# Editing a minibinder against the DjlA N-terminal domain

The target is a co-chaperone DjlA N-terminal domain-containing protein from Gammaproteobacteria.

Target sequence: MIQALKKLFLTEAEEKAPVSYQRAVAALLIEVMLADHETDEREVKMVKEGLREISELGDDIEVIFDESLKGVDEANDLYQFTKVINEQASNAQKMELLKGLWRVAFADNSLDAYEDQRIRRISELLFMPHSEFIQCKLAVQSELKGL

Starting binder: DASSAEKLIEIAIELLKEALKELREIPEDAERGEEDEEERRRRYRRVKRRIRLAALLLFFAAAALRRAANQ

Predicted starting complex, target first:
């Protein structure tokens, strides 16, 4: 059970990275999950309760969530977070990050166009070739179909 | 740590229970009328969104469990 969960989410390398890297990964996930701007107040309350439990990411993660809900400067937010990833991640780590974003986006076994577009923008800011972006998407889709 | 993972899992479970309850309330047969079909689609979208948000919380719970296991 625990090993299966580890495979579905972060790699061990990402979990051992500096807090700033882990916070950037969490922030990118939040940006993808909130891309459609339809999150209601009940959902906001519950997710924020969860984010408060992650003290090692600092109070900044809750602020990042609140700003993502507003959606005022999504392009600048994505640039800030991907900049941290670009400074520290290998190409292999970037591919695993993209797969992680797809796994959460496909959690309900469907594709939301806003999430797909947001992940494409993240991939571009990570300087990933289009072929590698497609490879990651297809790999995750294949994983879910084989379930 | 382990207590953080437990709380994150509890919140994810609550989201999933609410999603399941709503899913069971959505009629299988669409009623006549465009408004009834739009409401049905809106309820499905909320169910799907709550599943994705629960997955997000479980993502963080898995990270917390890994840190606890490495102590």
């Amino acid at each position: 059970m625990i090993q299966a969960l580890k495979k579905l989410f972060l790699t061990e390398a990402e979990e051992k990275a500096p807090v700033s890297y882990q916070r950037a990964v969490a922030a990118l996930l939040i940006e993808v999950m909130l891309a459609d701007h339809e999150t209601d107040e009940r959902e906001v309350k519950m997710v924020k309760e969860g984010l408060r439990e992650i003290s090692e990411l600092g109070d900044d993660i809750e602020v990042i969530f609140d700003e993502s809900l507003k959606g005022v400067d999504e392009a600048n937010d994505l640039y800030q977070f991907t900049k941290v990833i670009n400074e520290q991640a290998s190409n292999a780590q970037k591919m695993e990050l993209l797969k992680g974003l797809w796994r959460v986006a496909f959690a309900d076994n469907s594709l939301d166009a806003y999430e797909d577009q947001r992940i494409r923008r993240i991939s571009e800011l990570l300087f990933m070739p289009h072929s590698e972006f497609i490879q990651c998407k297809l790999a995750v889709q294949s994983e879910l179909k084989g379930l | 740590d382990a207590s953080s993972a437990e709380k994150l899992i509890e919140i994810a479970i609550e989201l999933l229970k609410e999603a399941l309850k709503e899913l069971r309330e959505i009629p299988e047969d669409a009623e006549r009328g465009e408004e009834d079909e739009e409401e049905r689609r809106r309820r499905y979208r909320r169910v799907k969104r709550r599943i994705r948000l629960a997955a997000l919380l479980l993502f963080f719970a898995a990270a917390a469990l890994r840190r606890a296991a490495n102590q």

Every structure and binding outcome here comes from prediction, and none has been measured.

## The central hydrophobic patch and its charged rim

Round 1 makes the binder edits S4A, R52K and L53W, and predicted affinity rises. In helix 2, Leu53 reached the target's Glu43 and Val47; Trp53 also reaches Met33, Leu34 and Phe65, plausibly filling a hydrophobic patch better. Binder Lys52 keeps the salt bridges to target Asp108 and Glu115, drops the one to Asp36 and hydrogen-bonds to Ala105's backbone. In helix 1, Ala4 gives up a hydrogen bond to target Glu53. No edit earns sole credit, and all three carry forward.

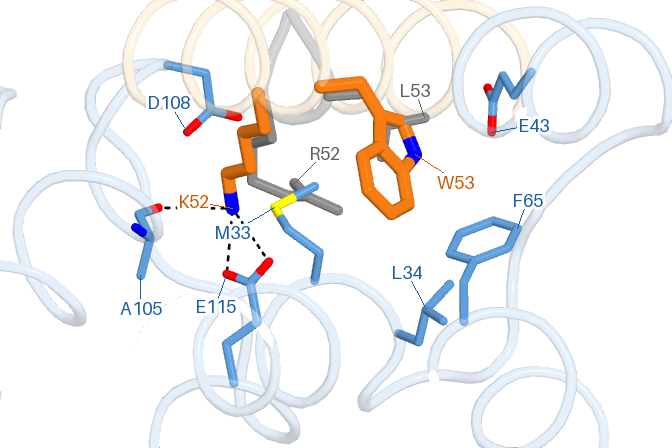
R52K and L53W near target Met33, Phe65 and Asp108, with old side chains gray, new ones orange and target residues blue. Only one of the repeated predictions is pictured each time, with dashes for its possible hydrogen bonds; only those that persist from model to model count as bonds in the text.

Round 2 tries E18M, P27R and R67K, which greatly underperform the best design so far in silico. Binder Met18 trades a salt bridge to target Arg42 for packing against Arg42 and Met46. Binder Lys67 still pairs with target Glu56 but loses the hydrogen bond to Gln22. Loop position 27 makes no lasting target contact either way, so any cost there may be conformational.

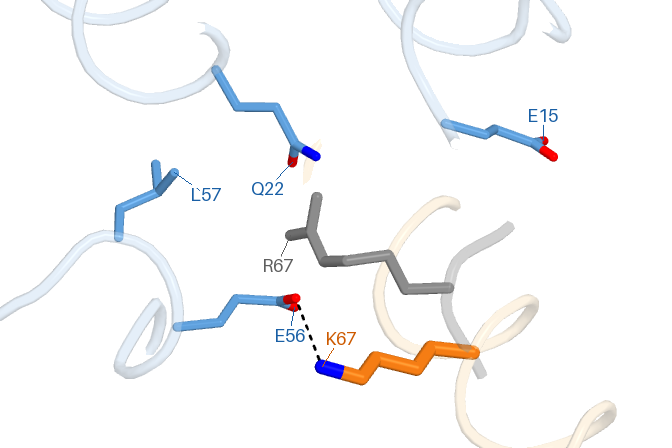
R67K beside target Gln22 and Glu56.

With L8Y, R46Y and R66Y in round 3, predicted affinity falls steeply. Binder Tyr8 adds hydrogen bonds to the backbone of target Glu53 and Ile54, while binder position 46 stays peripheral. Binder Tyr66 swaps a salt bridge to target Glu15 for contact with Leu10, and binder Arg49 leaves target Glu38 and Asp40 for Asp36. Disturbed charge pairing may outweigh the gains.

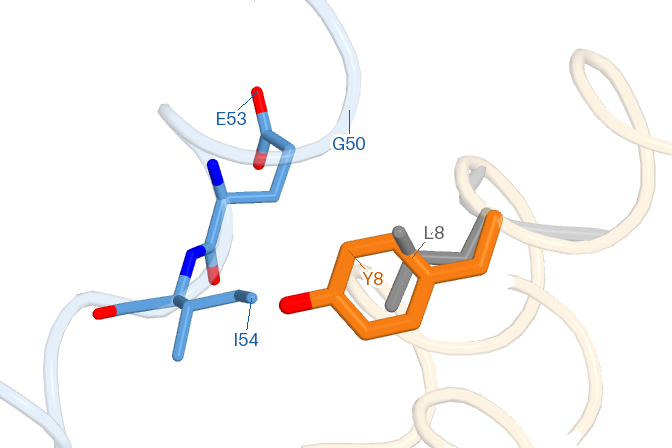
L8Y beside target Gly50, Glu53 and Ile54.

Round 4 brings E18Y, R49S and R50V, and predicted affinity falls sharply. The binder cannot be placed reliably, so only the old contacts offer clues. Its Glu18 paired with target Arg42, and its two arginines engaged the target's acidic Glu38, Asp40 and Glu43. Neutral replacements cannot make these salt bridges, a likely cost.

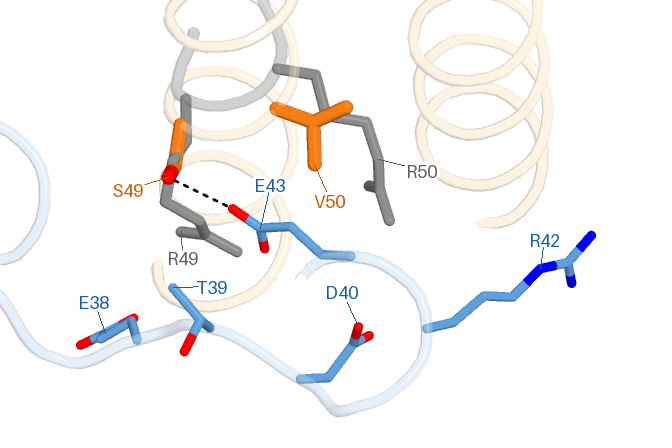
R49S and R50V with target Glu38, Asp40 and Glu43.

In round 5, K7Y, E18Q and W53V underperform by a wide margin in silico, leaving no trustworthy arrangement of the complex. The first two edits remove the charges that paired with target Glu49 and Arg42. Valine is also probably too short to span the target's Met33, Leu34, Val47 and Phe65 as tryptophan did.

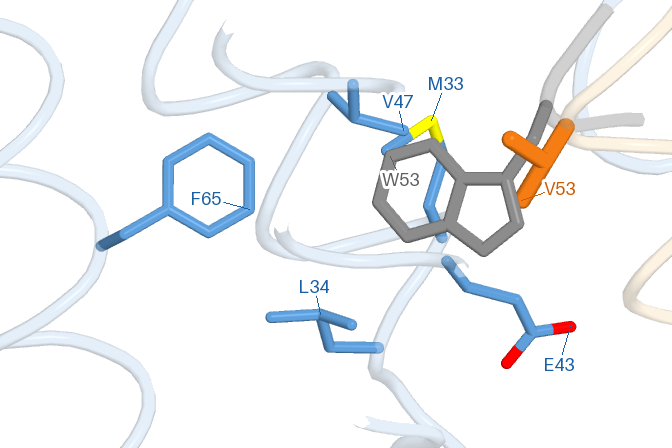
W53V with target Met33, Leu34, Val47 and Phe65.

Round 6 combines R50N, W53I and L56M, and predicted affinity falls far. The new contacts are uncertain. Previously, binder Arg50 paired with target Asp40, binder Leu56 lay against target Leu29, and the tryptophan covered the central patch. Losing both a charge and a broad ring may be too much.

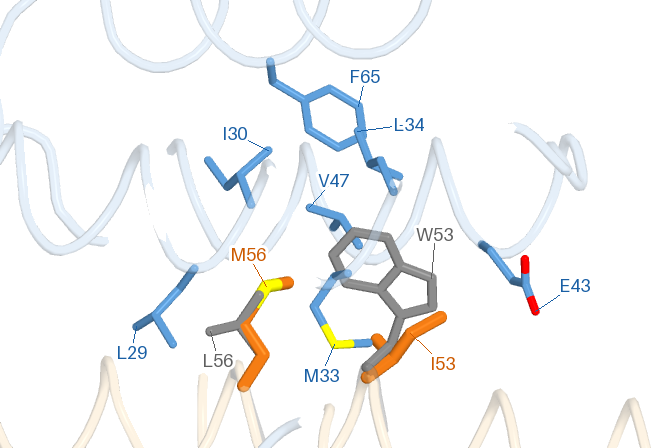
W53I and L56M with target Leu29, Met33 and Phe65.

Round 7's design, with E14Y, W53Y and R66Y, underperforms heavily in silico. Binder Tyr53 retains target Leu34, Glu43 and Val47 but misses Met33 and Phe65, suggesting that ring size matters. Binder Tyr14 replaces a salt bridge to target Arg42 with a hydrogen bond, and binder Tyr66 leaves target Glu15 for Lys6 and Leu10.

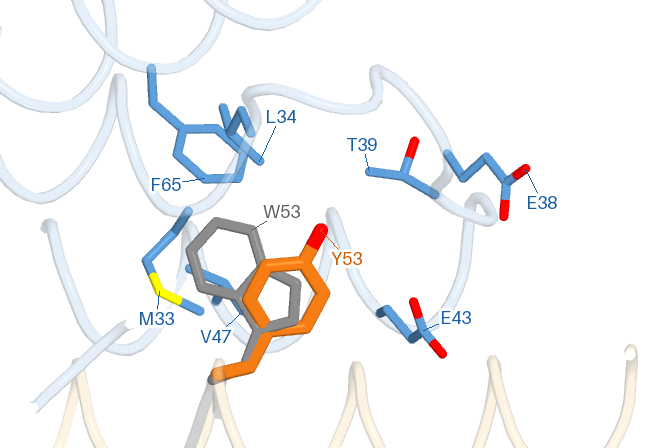
W53Y among target Met33, Leu34, Val47 and Phe65.

## The target's N-terminal segment and the surface around its Ile54

E14I, R45H and R66I make up round 8, and predicted affinity falls markedly. Each removes a salt bridge, to target Arg42, Glu38 and Glu15 respectively. Binder Ile14 only grazes target Met46, the histidine hydrogen-bonds to target Asp36 and Glu38, and binder Ile66 meets target Leu5. These contacts appear to be poor compensation.

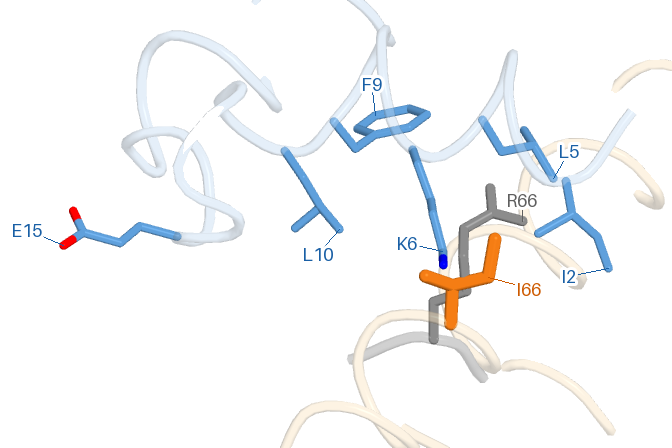
R66I near target Leu5, Phe9 and Glu15.

Round 9 tests K7R, L8E and F59Y, giving a large fall in predicted affinity. Binder Arg7 preserves the salt bridge to target Glu49. Binder position 8 moves from target Gly50 to Ile54, setting a carboxylate against a nonpolar side chain, which is probably costly. Binder Tyr59 keeps target Leu29 but exchanges Phe9 and Leu10 for Gly100.

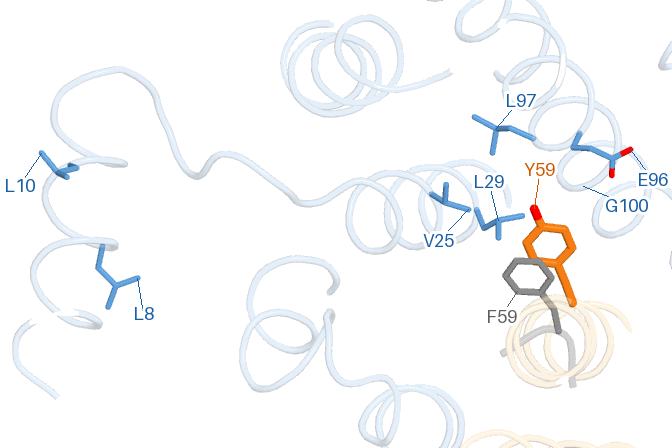
F59Y near target Leu10, Leu29 and Gly100.

Round 10 tries R50K, A64E and R67K, which outperform the best design so far in silico. Binder position 50 moves its salt bridge from target Asp40 to Glu43. Where alanine only brushed target Glu56, binder Glu64 rests against target Ile54. It sits near Glu56's like charge, which binder Lys67 may offset by retaining its bridge to that residue. The binder's Leu8 and Leu56 also gain target Leu51, and its Leu57 gains target Val47, suggesting closer packing. All three edits carry forward.

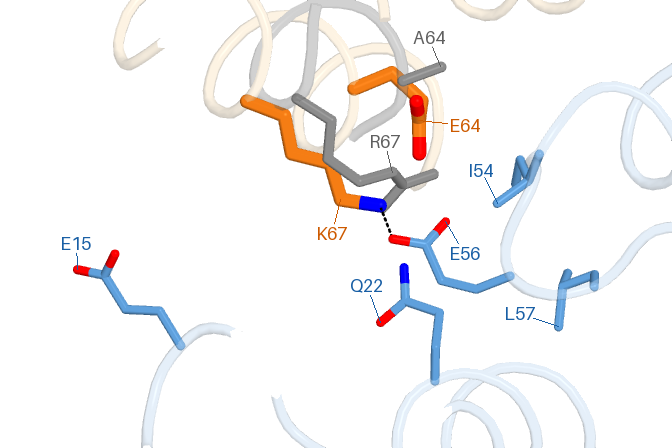
R67K and A64E beside target Gln22, Ile54 and Glu56.

## Along the target helix bearing Arg42, Glu43 and Met46

With S3R, E10R and E18M in round 11, predicted affinity holds about level, and the edits are not kept. Binder positions 3 and 10 stay out of regular contact, while Met18 again trades its salt bridge for packing against target Arg42 and Met46. That bridge therefore looks replaceable. With R67K also tolerated, suspicion for round 2 turns to P27R, although the surrounding sequences differ.

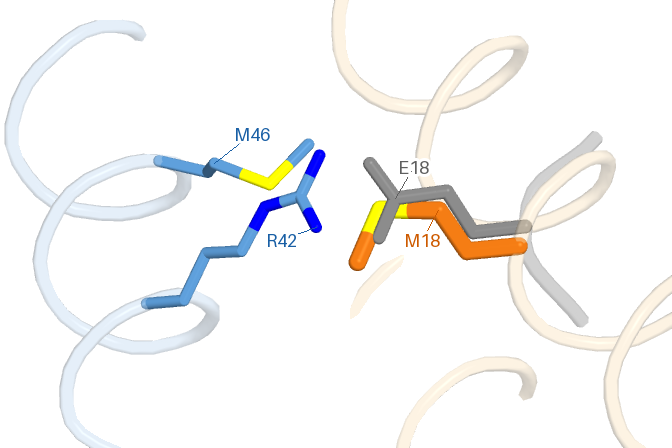
E18M beside target Arg42 and Met46.

Round 12 applies R46K, R49Y and W53F, and the design greatly underperforms in silico. Binder position 46 still just skims target Glu43. Binder Tyr49 gives up the Glu43 salt bridge for a hydrogen bond to target Asp36's backbone. Binder Phe53 reaches target Phe65 but loses Met33, again suggesting that a single ring covers this patch incompletely.

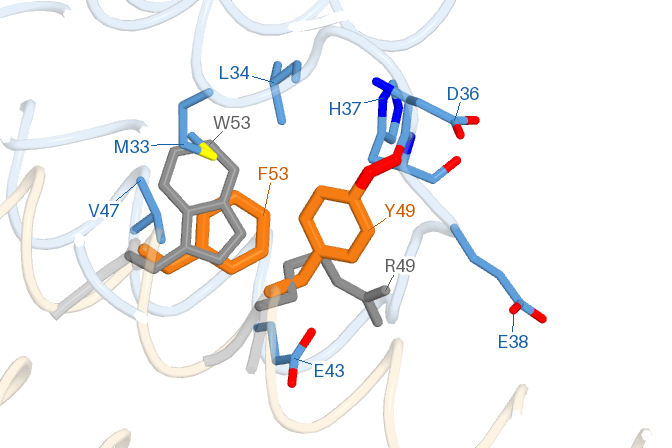
W53F and R49Y near target Met33, Asp36 and Glu43.

After I11V, E18M and E64L in round 13, predicted affinity falls sharply. The shorter binder Val11 keeps target Met46 but loses Glu49, and binder Leu64 makes only glancing contact with target Ile54. Binder Leu8 also loses target Leu51. Since the methionine behaves as in round 11, the other two edits are likelier causes.

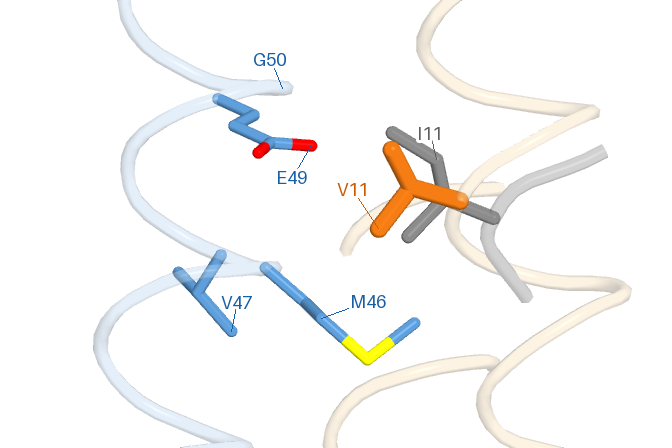
I11V beside target Met46 and Glu49.

## The binder's phenylalanines and the target's Asp108 loop

Round 14 introduces K7H, F59L and F60Y, which underperform severely in silico. The binder shifts: its positions 59 and 60 leave target Val25 and Leu29 for N-terminal residues around Leu5, whose backbone hydrogen-bonds to the new tyrosine. A hydroxyl may suit the old nonpolar site poorly. Binder His7 hydrogen-bonds to target Glu53 but forfeits the Glu49 salt bridge.

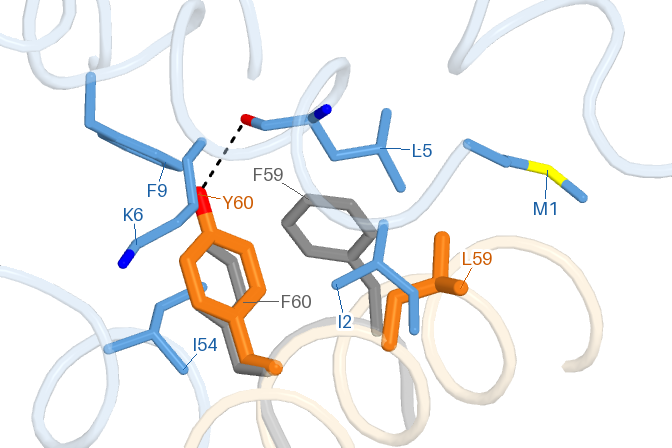
F60Y and F59L near target Ile2, Leu5 and Phe9, with the old binder laid onto the new pose.

Round 15 makes L15G, K48I and L57S, and predicted affinity falls steeply. No dependable placement emerges. The binder's Leu15 had covered target Met46, its Leu57 had met target Val47 and Leu51, and its Lys48 had adjoined target Asp108. Glycine and serine remove hydrophobic bulk, and glycine may also destabilize helix 1.

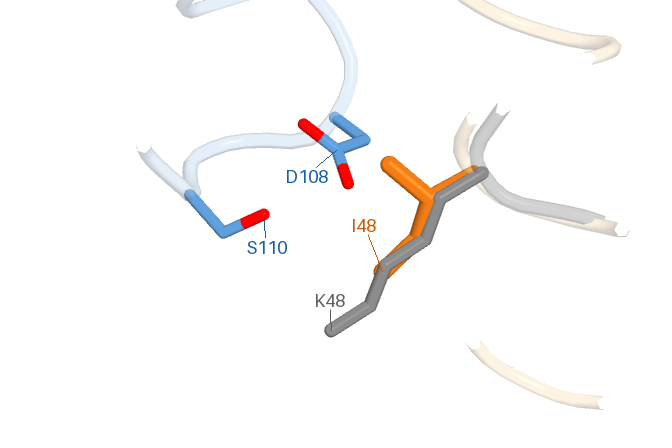
K48I near target Asp108 and Ser110, with the variant laid onto the earlier design's pose.

In round 16, K48H, W53V and F60V underperform by a large margin in silico. Binder Val53 retains only target Met33 and Val47, binder Val60 abandons its hydrophobic site for target Arg23, and the histidine scarcely reaches target Asp108. The whole binder shifts, plausibly because both large rings helped to seat it.

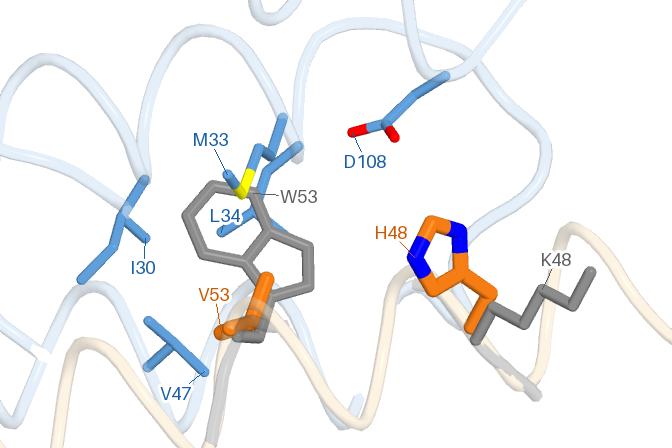
W53V and K48H near target Met33, Val47 and Asp108, with the old binder laid onto the new pose.

Round 17 combines L15W, K48E and K52M, and predicted affinity falls greatly. The complex is too uncertain to inspect. Judging from the old contacts, binder Glu48 could repel target Asp108, binder Met52 cannot form lysine's salt bridges to target Asp108 and Glu115, and the new tryptophan might crowd target Met46.

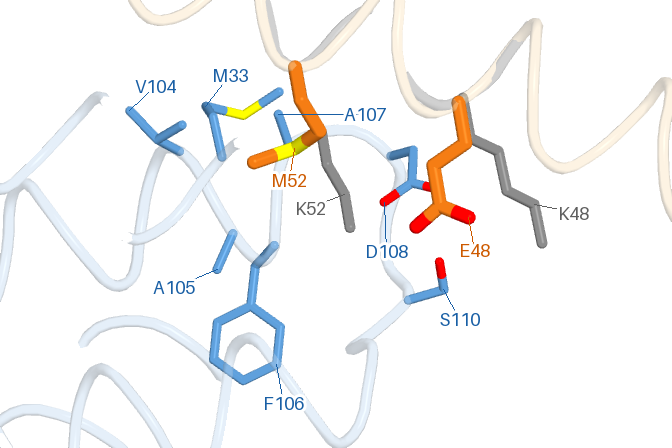
K52M and K48E near target Ala105 and Asp108, with the variant laid onto the earlier design's pose.

## The whole interface

The best design overall comes from round 10 and carries S4A, R50K, R52K, L53W, A64E and R67K. It far outperforms the starting binder in silico, and its interface is predicted with confidence.

Final binder: DASAAEKLIEIAIELLKEALKELREIPEDAERGEEDEEERRRRYRRVKRKIKWAALLLFFAAAELRKAANQ

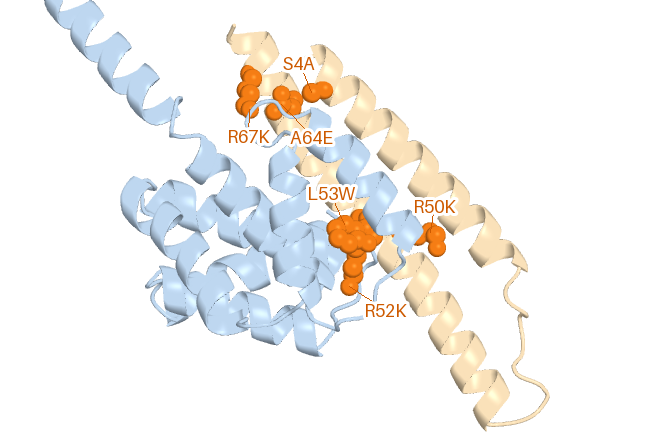
The final complex, with the target pale blue, the binder pale orange and side chains that differ from the start as orange spheres.

Because edits came in groups, preferences at single positions remain inferences. The predictions favor a bulky hydrophobic face on helix 2, with Trp53 over the target's Met33, Leu34, Val47 and Phe65. Beside it, binder Leu56, Leu57, Phe59 and Phe60 cover the surface around target Val25, Leu29 and Leu51. Helix 1 adds aliphatic Leu8, Ile11 and Leu15 along the target's stretch from Met46 to Ile54.

Around this core, the predictions favor positive side chains facing the target's acids: binder position 7 toward Glu49, 45 toward Glu38, 49 and 50 toward Glu43, 48 and 52 toward Asp108, and 67 toward Glu56. Binder positions 3, 10 and 18 appear more forgiving. The predictions argue against shrinking the core side chains, making them polar, or exchanging several rim salt bridges for neutral contacts at once.